The target is a YdhG-like domain-containing protein from Alphaproteobacteria.

Target sequence: MSKAPAPDMAHAIGATAAPDRLREIRALILRTAAEMGIEVTEALKWGQPAFLPPKRDGTTIRLGATPTHAKLFVHCQTTLIDQYRDRFPTEFTYEGNRAVLMPLDQPLNADALAQVIALALTYHRRKRTPK

Starting antibody Fv, with heavy chain (HC) and light chain (LC) each numbered sequentially: VH: EVQLVQSGAEVKKPGASVKVSCKASGYTSPGLQDYWVRQAPGQGLEWIGEIYIVSRKTNFNEKFKSRATLTVDTSTSTAYLELSSLRSEDTAVYYCARFVQNLYWGQGTLVTVSS VL: DIQMTQSPSSLSASVGDRVTITCKASQNVDDDLAWFQQKPGKAPKGLIYSVSDLWSGVPSRFSGSGSGTDFTLTISSLQPEDFATYYCQQAEKVPNTFGQGTKVEIK

Computed backbone of the complex, before any changes:
């Protein structure tokens, strides 16, 4: 399944504004990584739940929440948010080049989010793959 | 308002130990992680170690690992750094920092080690 | 240990200037890079985490960029309260090393 979680990951998720939703998203990240054969390390980065693929393969995913939205953060120097806007123009809203926003008052769009996750976990791998 | 208040300045002789406290207030959760950093006079910042507040798991700069102990008392929201076998080069201001929803810093504790 | 090297070591600038400070890591630190401000006799203050994310309460004139080993802190229009020493820090690998600092002085 997944590697052992970072110290206090469950506590950190529980301390967010949307603990149940972030647990759901965490499970999806770990399942998506496993299906792709990508080994993800869980960590707390600057107090945020973080999911680190191998540096050769992808970029770090971080999670956060407000009282109204769950947030999935990607590295602001990637083109991932632009890619997400192109593929999922109505499924999510976006905050700059930083975050995918998911309203808490609607069910999680797990199919679309799994693709968002897969694109982040393979960001560097995809640049190396020809055509 | 979140505040971290550290214990007062200490003067120690070489070979002694010091225990610096860092009391957090102004929020309701236990917090996530504490960091400890020091700064020798006129020098930059040096990372000592960290402790995860719930699990008590620690990571140390190897330089300090044999002499440093980090603890947390969640009932009083107080973190502690204990540094043993003090030397003159341990003279520094010691800072605690805590992640809650933001990163908060204590005011610093001057530890002076002289014979 | 990952060495963090800042450039320049010091600089002089006037209010209103655009200031750029660089930080180079000896190894890839991904996006685990933060910036801190410290005034004499005071604790450090977090400015930026994860390369480009501002901590709450930090003015928008501060920005960060970079990835991997090369990172930049920019102050778009220097204010009187910005004269301080600035440190980068990586948190990719223990120990979470700081750069040596960059002192920004009034011209």
């Amino acid at each position: 399944m997944s590697k052992a979680p970072a110290p206090d990951m469950a506590h950190a998720i529980g301390a967010t504004a949307a603990p149940d939703r972030l647990r759901e998203i965490r499970a999806l990240i770990l399942r998506t990584a496993a299906e792709m054969g990508i080994e993800v390390t869980e960590a707390l980065k600057w107090g945020q739940p973080a999911f680190l693929p191998p540096k050769r393969d992808g970029t770090t995913i971080r999670l956060g929440a407000t009282p109204t939205h769950a947030k999935l953060f990607v590295h602001c120097q990637t083109t991932l948010i632009d890619q997400y806007r192109d593929r999922f123009p109505t499924e999510f809203t976006y905050e700059g080049n930083r975050a995918v926003l998911m309203p808490l008052d609607q069910p999680l769009n797990a199919d679309a989010l799994a693709q968002v996750i897969a694109l982040a976990l393979t960001y560097h791998r995809r640049k190396r793959t020809p055509k | 308002e979140v505040q971290l208040v550290q214990s007062g300045a200490e003067v120690k002789k070489p070979g002694a130990s010091v225990k610096v406290s860092c009391k957090a207030s102004g929020y309701t959760s236990p917090g996530l992680q504490d960091y400890w950093v020091r700064q020798a006079p006129g020098q930059g910042l040096e990372w000592i170690g960290e402790i995860y507040i719930v699990s008590r798991k620690t990571n140390f700069n190897e330089k300090f690992k044999s002499r440093a102990t980090l603890t947390v008392d969640t009932s009083t929201s107080t973190a502690y750094l204990e540094l043993s076998s003090l030397r003159s080069e341990d003279t520094a201001v010691y800072y605690c920092a805590r992640f809650v929803q933001n990163l908060y810093w204590g005011q610093g504790t001057l530890v002076t080690v002289s014979s | 240990d990952i060495q963090m090297t800042q450039s320049p070591s010091s600089l002089s600038a006037s209010v209103g200037d655009r200031v750029t400070i660089t930080c180079k890591a000896s190894q890839n630190v991904d996006d685990d890079l933060a910036w801190f401000q410290q005034k004499p006799g005071k604790a450090p203050k977090g400015l930026i985490y994860s390369v480009s994310d501002l901590w709450s309460g930090v003015p928008s004139r501060f920005s960060g960029s970079g990835s991997g080993t090369d990172f930049t802190l920019t102050i778009s229009s220097l204010q009187p309260e910005d004269f301080a020493t600035y440190y980068c820090q990586q948190a990719e690998k223990v120990p979470n090393t700081f750069g040596q600092g960059t002192k920004v002085e009034i011209k």

All structures here are computer models, and every effect on binding is predicted from them rather than measured.

The first trial is HC F99Q, in CDR-H3, where the phenylalanine rests against target W46 and G47. Applied to the starting design, this mutation is predicted to favor binding. Glutamine keeps both contacts and adds a hydrogen bond to the backbone of W46. Elsewhere, LC F36 meets W46 and HC V54 meets target D8, while LC A91 loses its backbone hydrogen bond to target K45. A flexible side chain may fit here better than a rigid ring, and the new hydrogen bond need not be the cause. This design becomes the current lead.

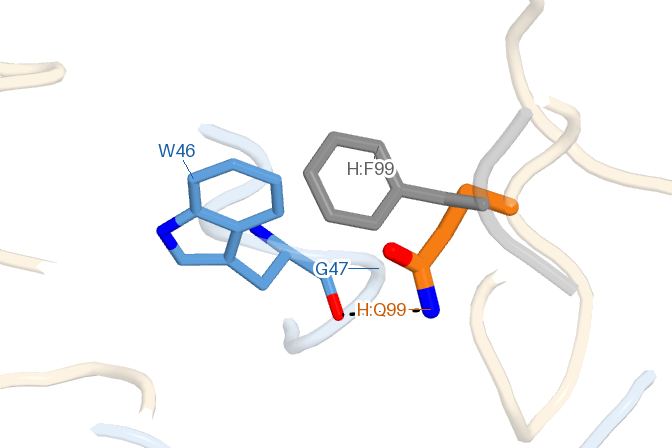
HC F99Q beside W46 and G47, with the old side chain in gray, the new one in orange and target residues in blue. The close-ups each come from a single predicted structure, whose polar contacts are dashed; the text counts only contacts that most of the models share.

LC N96F replaces a CDR-L3 asparagine that has no stable contact with the target. Here is the computed call: binding is flat. The ring finds no partner either, and although LC A91 regains its bond to target K45, the mutation is not kept.

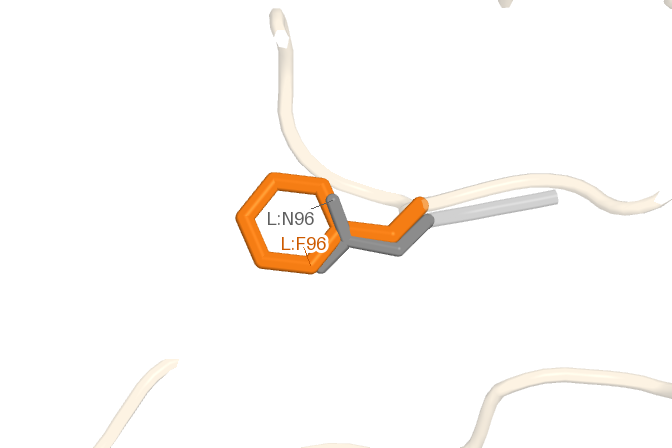
LC N96F, with no target residue near enough to draw.

HC Y35F removes the hydroxyl from a CDR-H1 tyrosine that only grazes target W46. Evaluated against the target, the variant shows no change in predicted affinity. The faint contact disappears, as do those of HC P30 with target H11 and HC V54 with target D8, while LC S52 reaches target C76. The hydroxyl seems dispensable, and the lead stands.

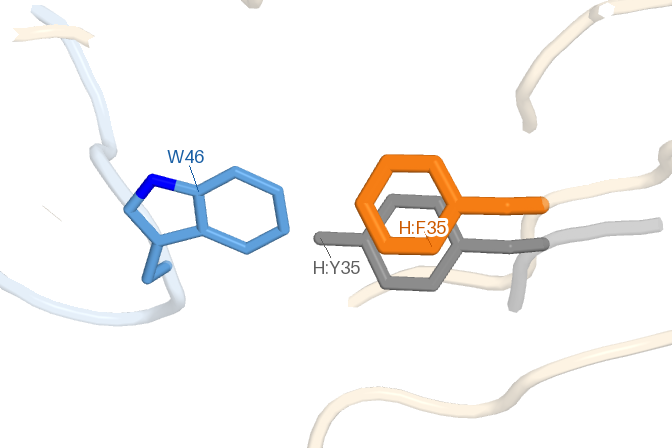
HC Y35F near target W46.

LC D31E lengthens a CDR-L1 aspartate that, in the current lead, forms a salt bridge with target R62 and lies against H75. Compared with that lead, the computed outcome is positive for binding. Glutamate retains both interactions and also pairs with target R98, though HC V54 loses its side-chain contact with target D8. The extra methylene probably lets the same negative charge reach both arginines. LC D31E joins HC F99Q in the current lead.

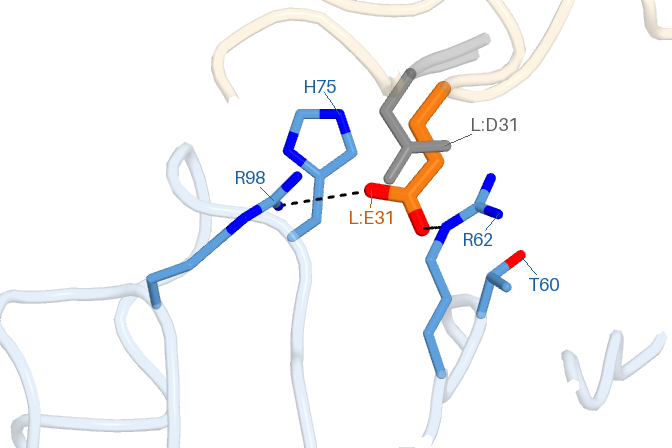
LC D31E among target T60, R62, H75 and R98.

HC L32Y alters a CDR-H1 leucine nestled between the target's helical H11 and A12 and its loop residue G47. Applied to the current lead, it is predicted to disfavor binding. Tyrosine keeps those neighbors and extends to target A15, while HC V54 touches target D8 again and LC S52 hydrogen-bonds to target R98. These added contacts do not explain the loss; possibly the larger, more polar ring sits awkwardly between helix and loop. Leucine stays.

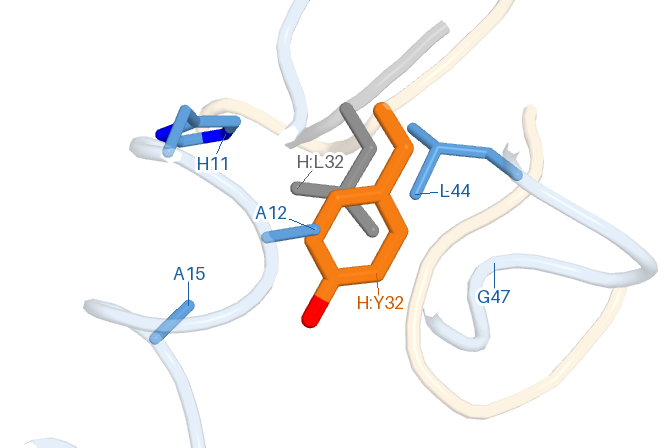
HC L32Y with target H11, A12, A15, L44 and G47.

LC N96F is tried again, now alongside LC D31E, with the asparagine still making no lasting target contact. The prediction this time is that binding is flat. Phenylalanine again engages nothing on the target, so its hydrophobic surface appears to go unused, and it is left out.

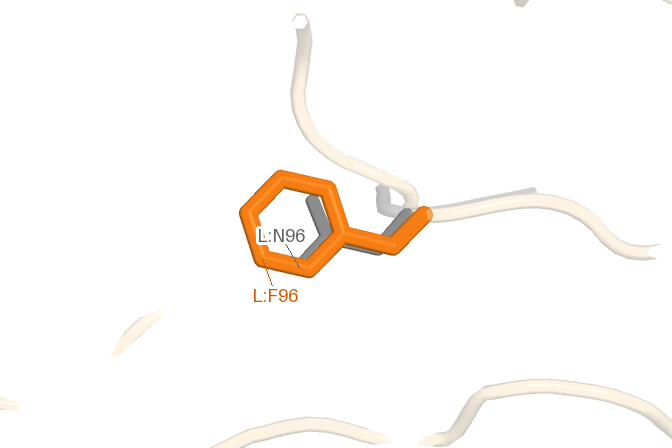
LC N96F in the design carrying LC D31E, with no target residue in range.

HC V100D puts a charge in place of a CDR-H3 valine that has no regular target partner. Modelled against the target, this variant brings no change in affinity. Aspartate just brushes target W46 and G47, neither of which offers a countercharge, and the bond from LC S52 to target R98 appears. The lead keeps its valine.

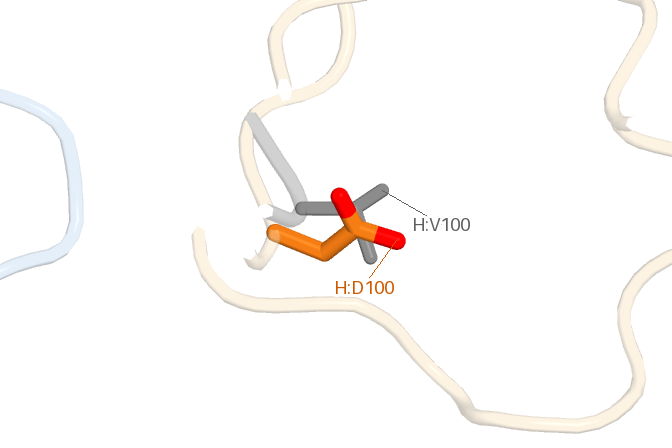
HC V100D, with no target residue close enough to show.

LC V94I adds a carbon to a CDR-L3 valine that does not consistently touch the target. Relative to the current lead, the computed outcome is flat for binding. Isoleucine makes no firm contact either, presumably because so small an extension cannot close the gap. It is not adopted.

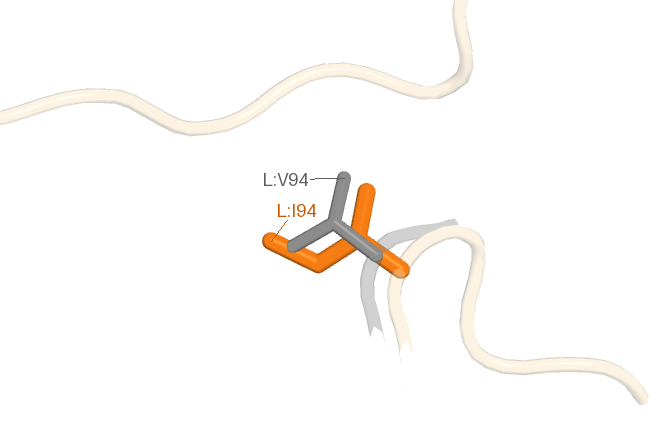
LC V94I, drawn without target residues because none lies nearby.

HC V54A trims a CDR-H2 valine that touches target H11 and hydrogen-bonds to target D8 through its backbone. Applied to the current lead, the mutation is predicted to be binding-neutral. Alanine preserves both interactions, suggesting that the main chain does most of the work here. The lead is unchanged.

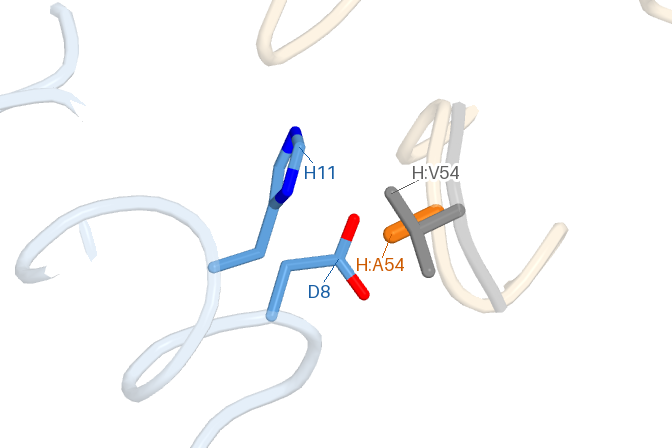
HC V54A next to target D8 and H11.

HC Q99L revisits the glutamine that lies against target W46 and G47 and bonds to the W46 backbone. The modelled call is that binding is flat. Leucine contacts only W46, giving up G47 and the hydrogen bond at no evident cost. That bond therefore looks optional, perhaps because hydrophobic contact can make up for it. Glutamine is retained.

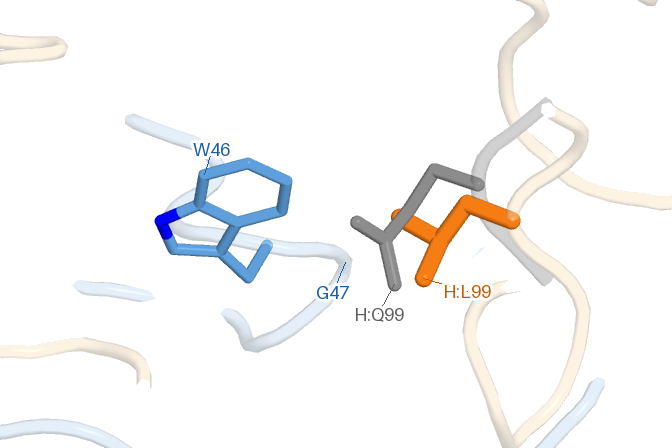
HC Q99L beside target W46 and G47.

LC W55L replaces a CDR-L2 tryptophan that sits against target W46. Tested against the target in the model, the variant shows a loss in affinity. Leucine no longer holds a contact with the target, and no other residue compensates. The broad indole ring is probably needed to reach and cover W46, so it stays.

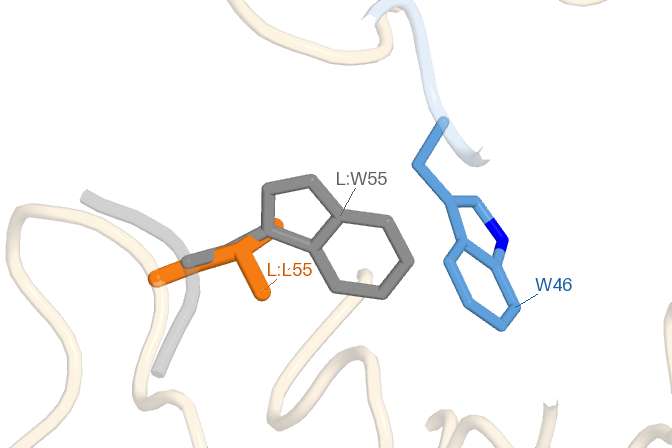
LC W55L and target W46.

HC Q99M exchanges the glutamine beside target W46 and G47 for a nonpolar chain of similar length. Versus the current lead, the computed outcome is flat for binding. Methionine touches both residues without the hydrogen bond. Since glutamine, leucine and methionine all fare alike, the earlier gain more likely comes from replacing the phenylalanine ring than from adding a polar group. The lead keeps glutamine.

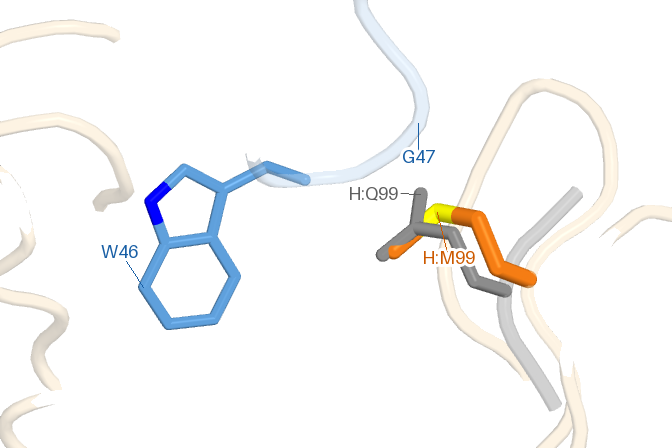
HC Q99M beside target W46 and G47.

LC Y49H changes a framework tyrosine that also leans on target W46. In the current lead, this mutation is expected to be binding-neutral. Histidine maintains the contact, and LC S52 hydrogen-bonds to target R98. A smaller aromatic ring seems sufficient here, but offers no advantage and is not carried forward.

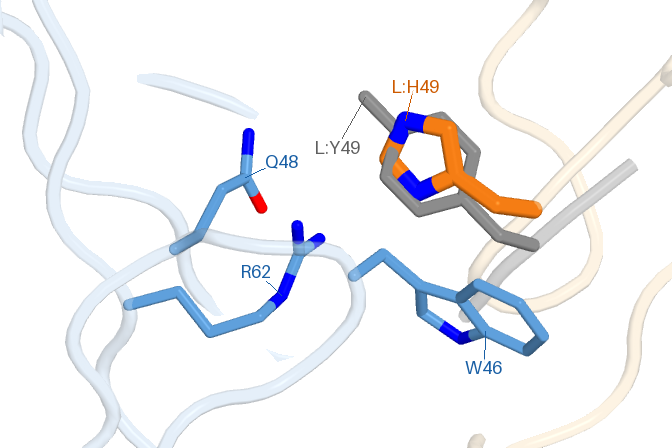
LC Y49H with target W46, Q48 and R62.

HC I53V shortens a CDR-H2 isoleucine whose link to the target is a backbone hydrogen bond to D8. Here the prediction is that binding is flat. Valine keeps the bond, as one would expect of a main-chain interaction. HC V54 also touches target D8 and LC S52 bonds to target R98, with no apparent benefit. Isoleucine remains.

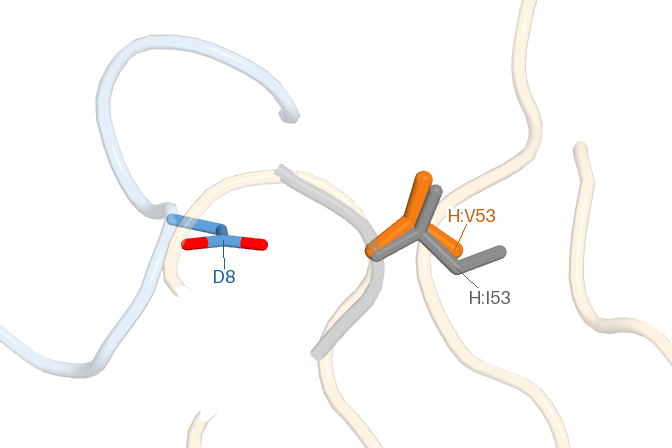
HC I53V near target D8.

HC S55L replaces a CDR-H2 serine that hydrogen-bonds to target D8 through both its hydroxyl and its backbone. Evaluated against the target, the variant shows a large loss in predicted affinity. Leucine merely presses against D8: both bonds vanish, as does the backbone bond from neighboring HC V54. A new hydrogen bond from LC S50 to target W46 does not make up for this. The bulky hydrophobic group likely disrupts the cradle of donors around the aspartate, leaving its charge poorly satisfied. The mutation is rejected.

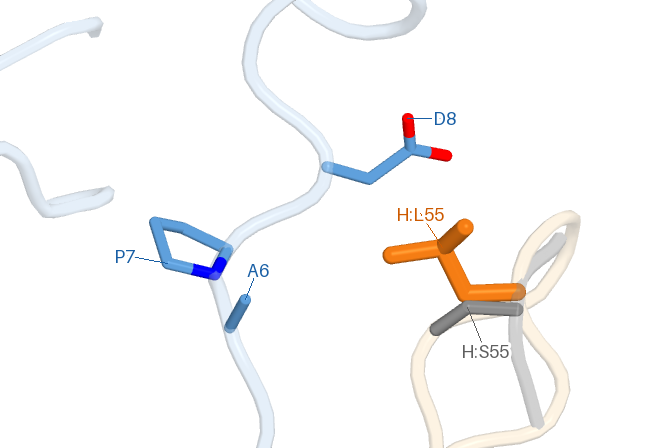
HC S55L with target A6, P7 and D8.

LC K93S removes a positive charge from CDR-L3, at a lysine with no persistent target contact. Set against the current lead, the computed outcome is flat for binding. Serine is equally unengaged, so this charge appears to matter little to the target. The lead stands.

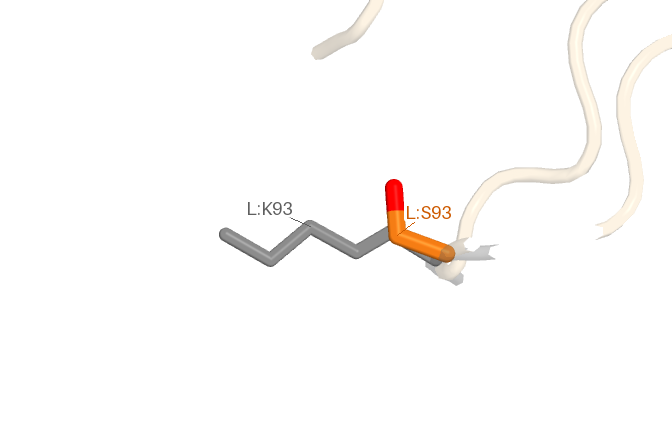
LC K93S, with no target residue within drawing distance.

HC V54N puts a polar side chain at the valine that touches target H11 and bonds to target D8 through its backbone. Applied to the current lead, it is predicted to be binding-neutral. Asparagine keeps both interactions and also lies against D8, without a further hydrogen bond. HC L32 loses touch with target H11, while LC D30 meets target K55. As with alanine, the backbone bond seems to be what counts, and valine stays.

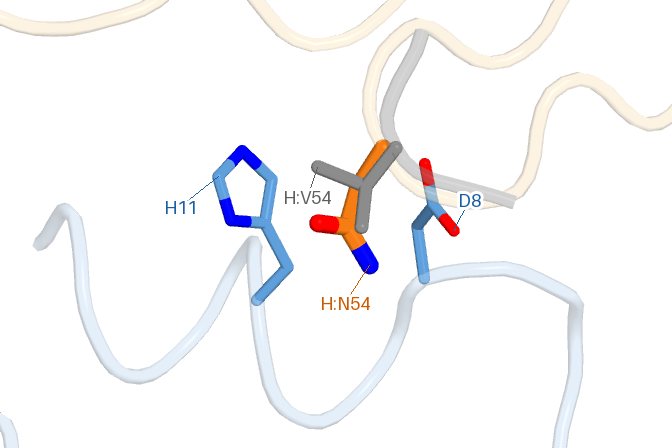
HC V54N next to target D8 and H11.

The best design overall carries HC F99Q and LC D31E. It is predicted to bind better than the starting antibody, and its interface is modelled with confidence.

Final sequence: VH: EVQLVQSGAEVKKPGASVKVSCKASGYTSPGLQDYWVRQAPGQGLEWIGEIYIVSRKTNFNEKFKSRATLTVDTSTSTAYLELSSLRSEDTAVYYCARQVQNLYWGQGTLVTVSS VL: DIQMTQSPSSLSASVGDRVTITCKASQNVDEDLAWFQQKPGKAPKGLIYSVSDLWSGVPSRFSGSGSGTDFTLTISSLQPEDFATYYCQQAEKVPNTFGQGTKVEIK

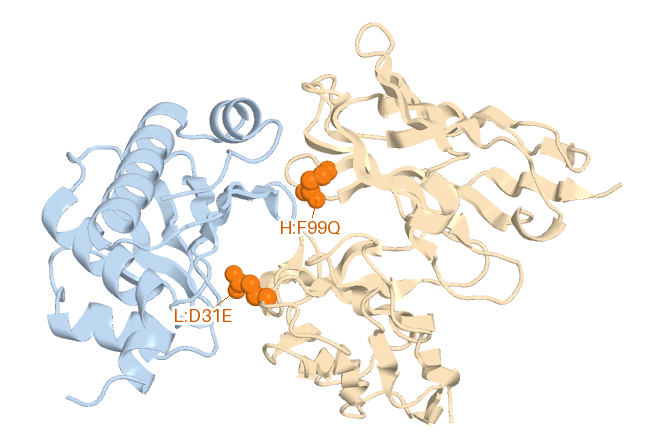
The whole final complex, with the target in pale blue, the binder in pale orange and the side chains that differ from the start as orange spheres.

The predictions favor a binder that surrounds target D8 with hydrogen-bond donors from the backbone of HC residues 53 to 55 and from the small hydroxyl side chain of HC S55. Leucine in place of that serine is the costliest mutation tried, whereas HC positions 53 and 54 tolerate the substitutions tested. Target W46 is best enclosed by the large ring of LC W55, an aromatic residue at LC position 49, and a medium-sized, nonaromatic side chain at HC position 99. Between target H11, A12 and G47, the models prefer leucine to tyrosine at HC position 32.

The target's basic residues are met by light-chain acids, with glutamate favored over aspartate at LC position 31, where it spans R62 and R98. LC D32, D53 and E92 pair with target K45, R98 and K55 respectively, though their contributions are untested. The models argue against crowding target D8, shrinking LC W55 to leucine, or taking extra contacts as proof of improvement. The mutations tried at the margins, at HC positions 35 and 100 and LC positions 93, 94 and 96, bring no predicted gain.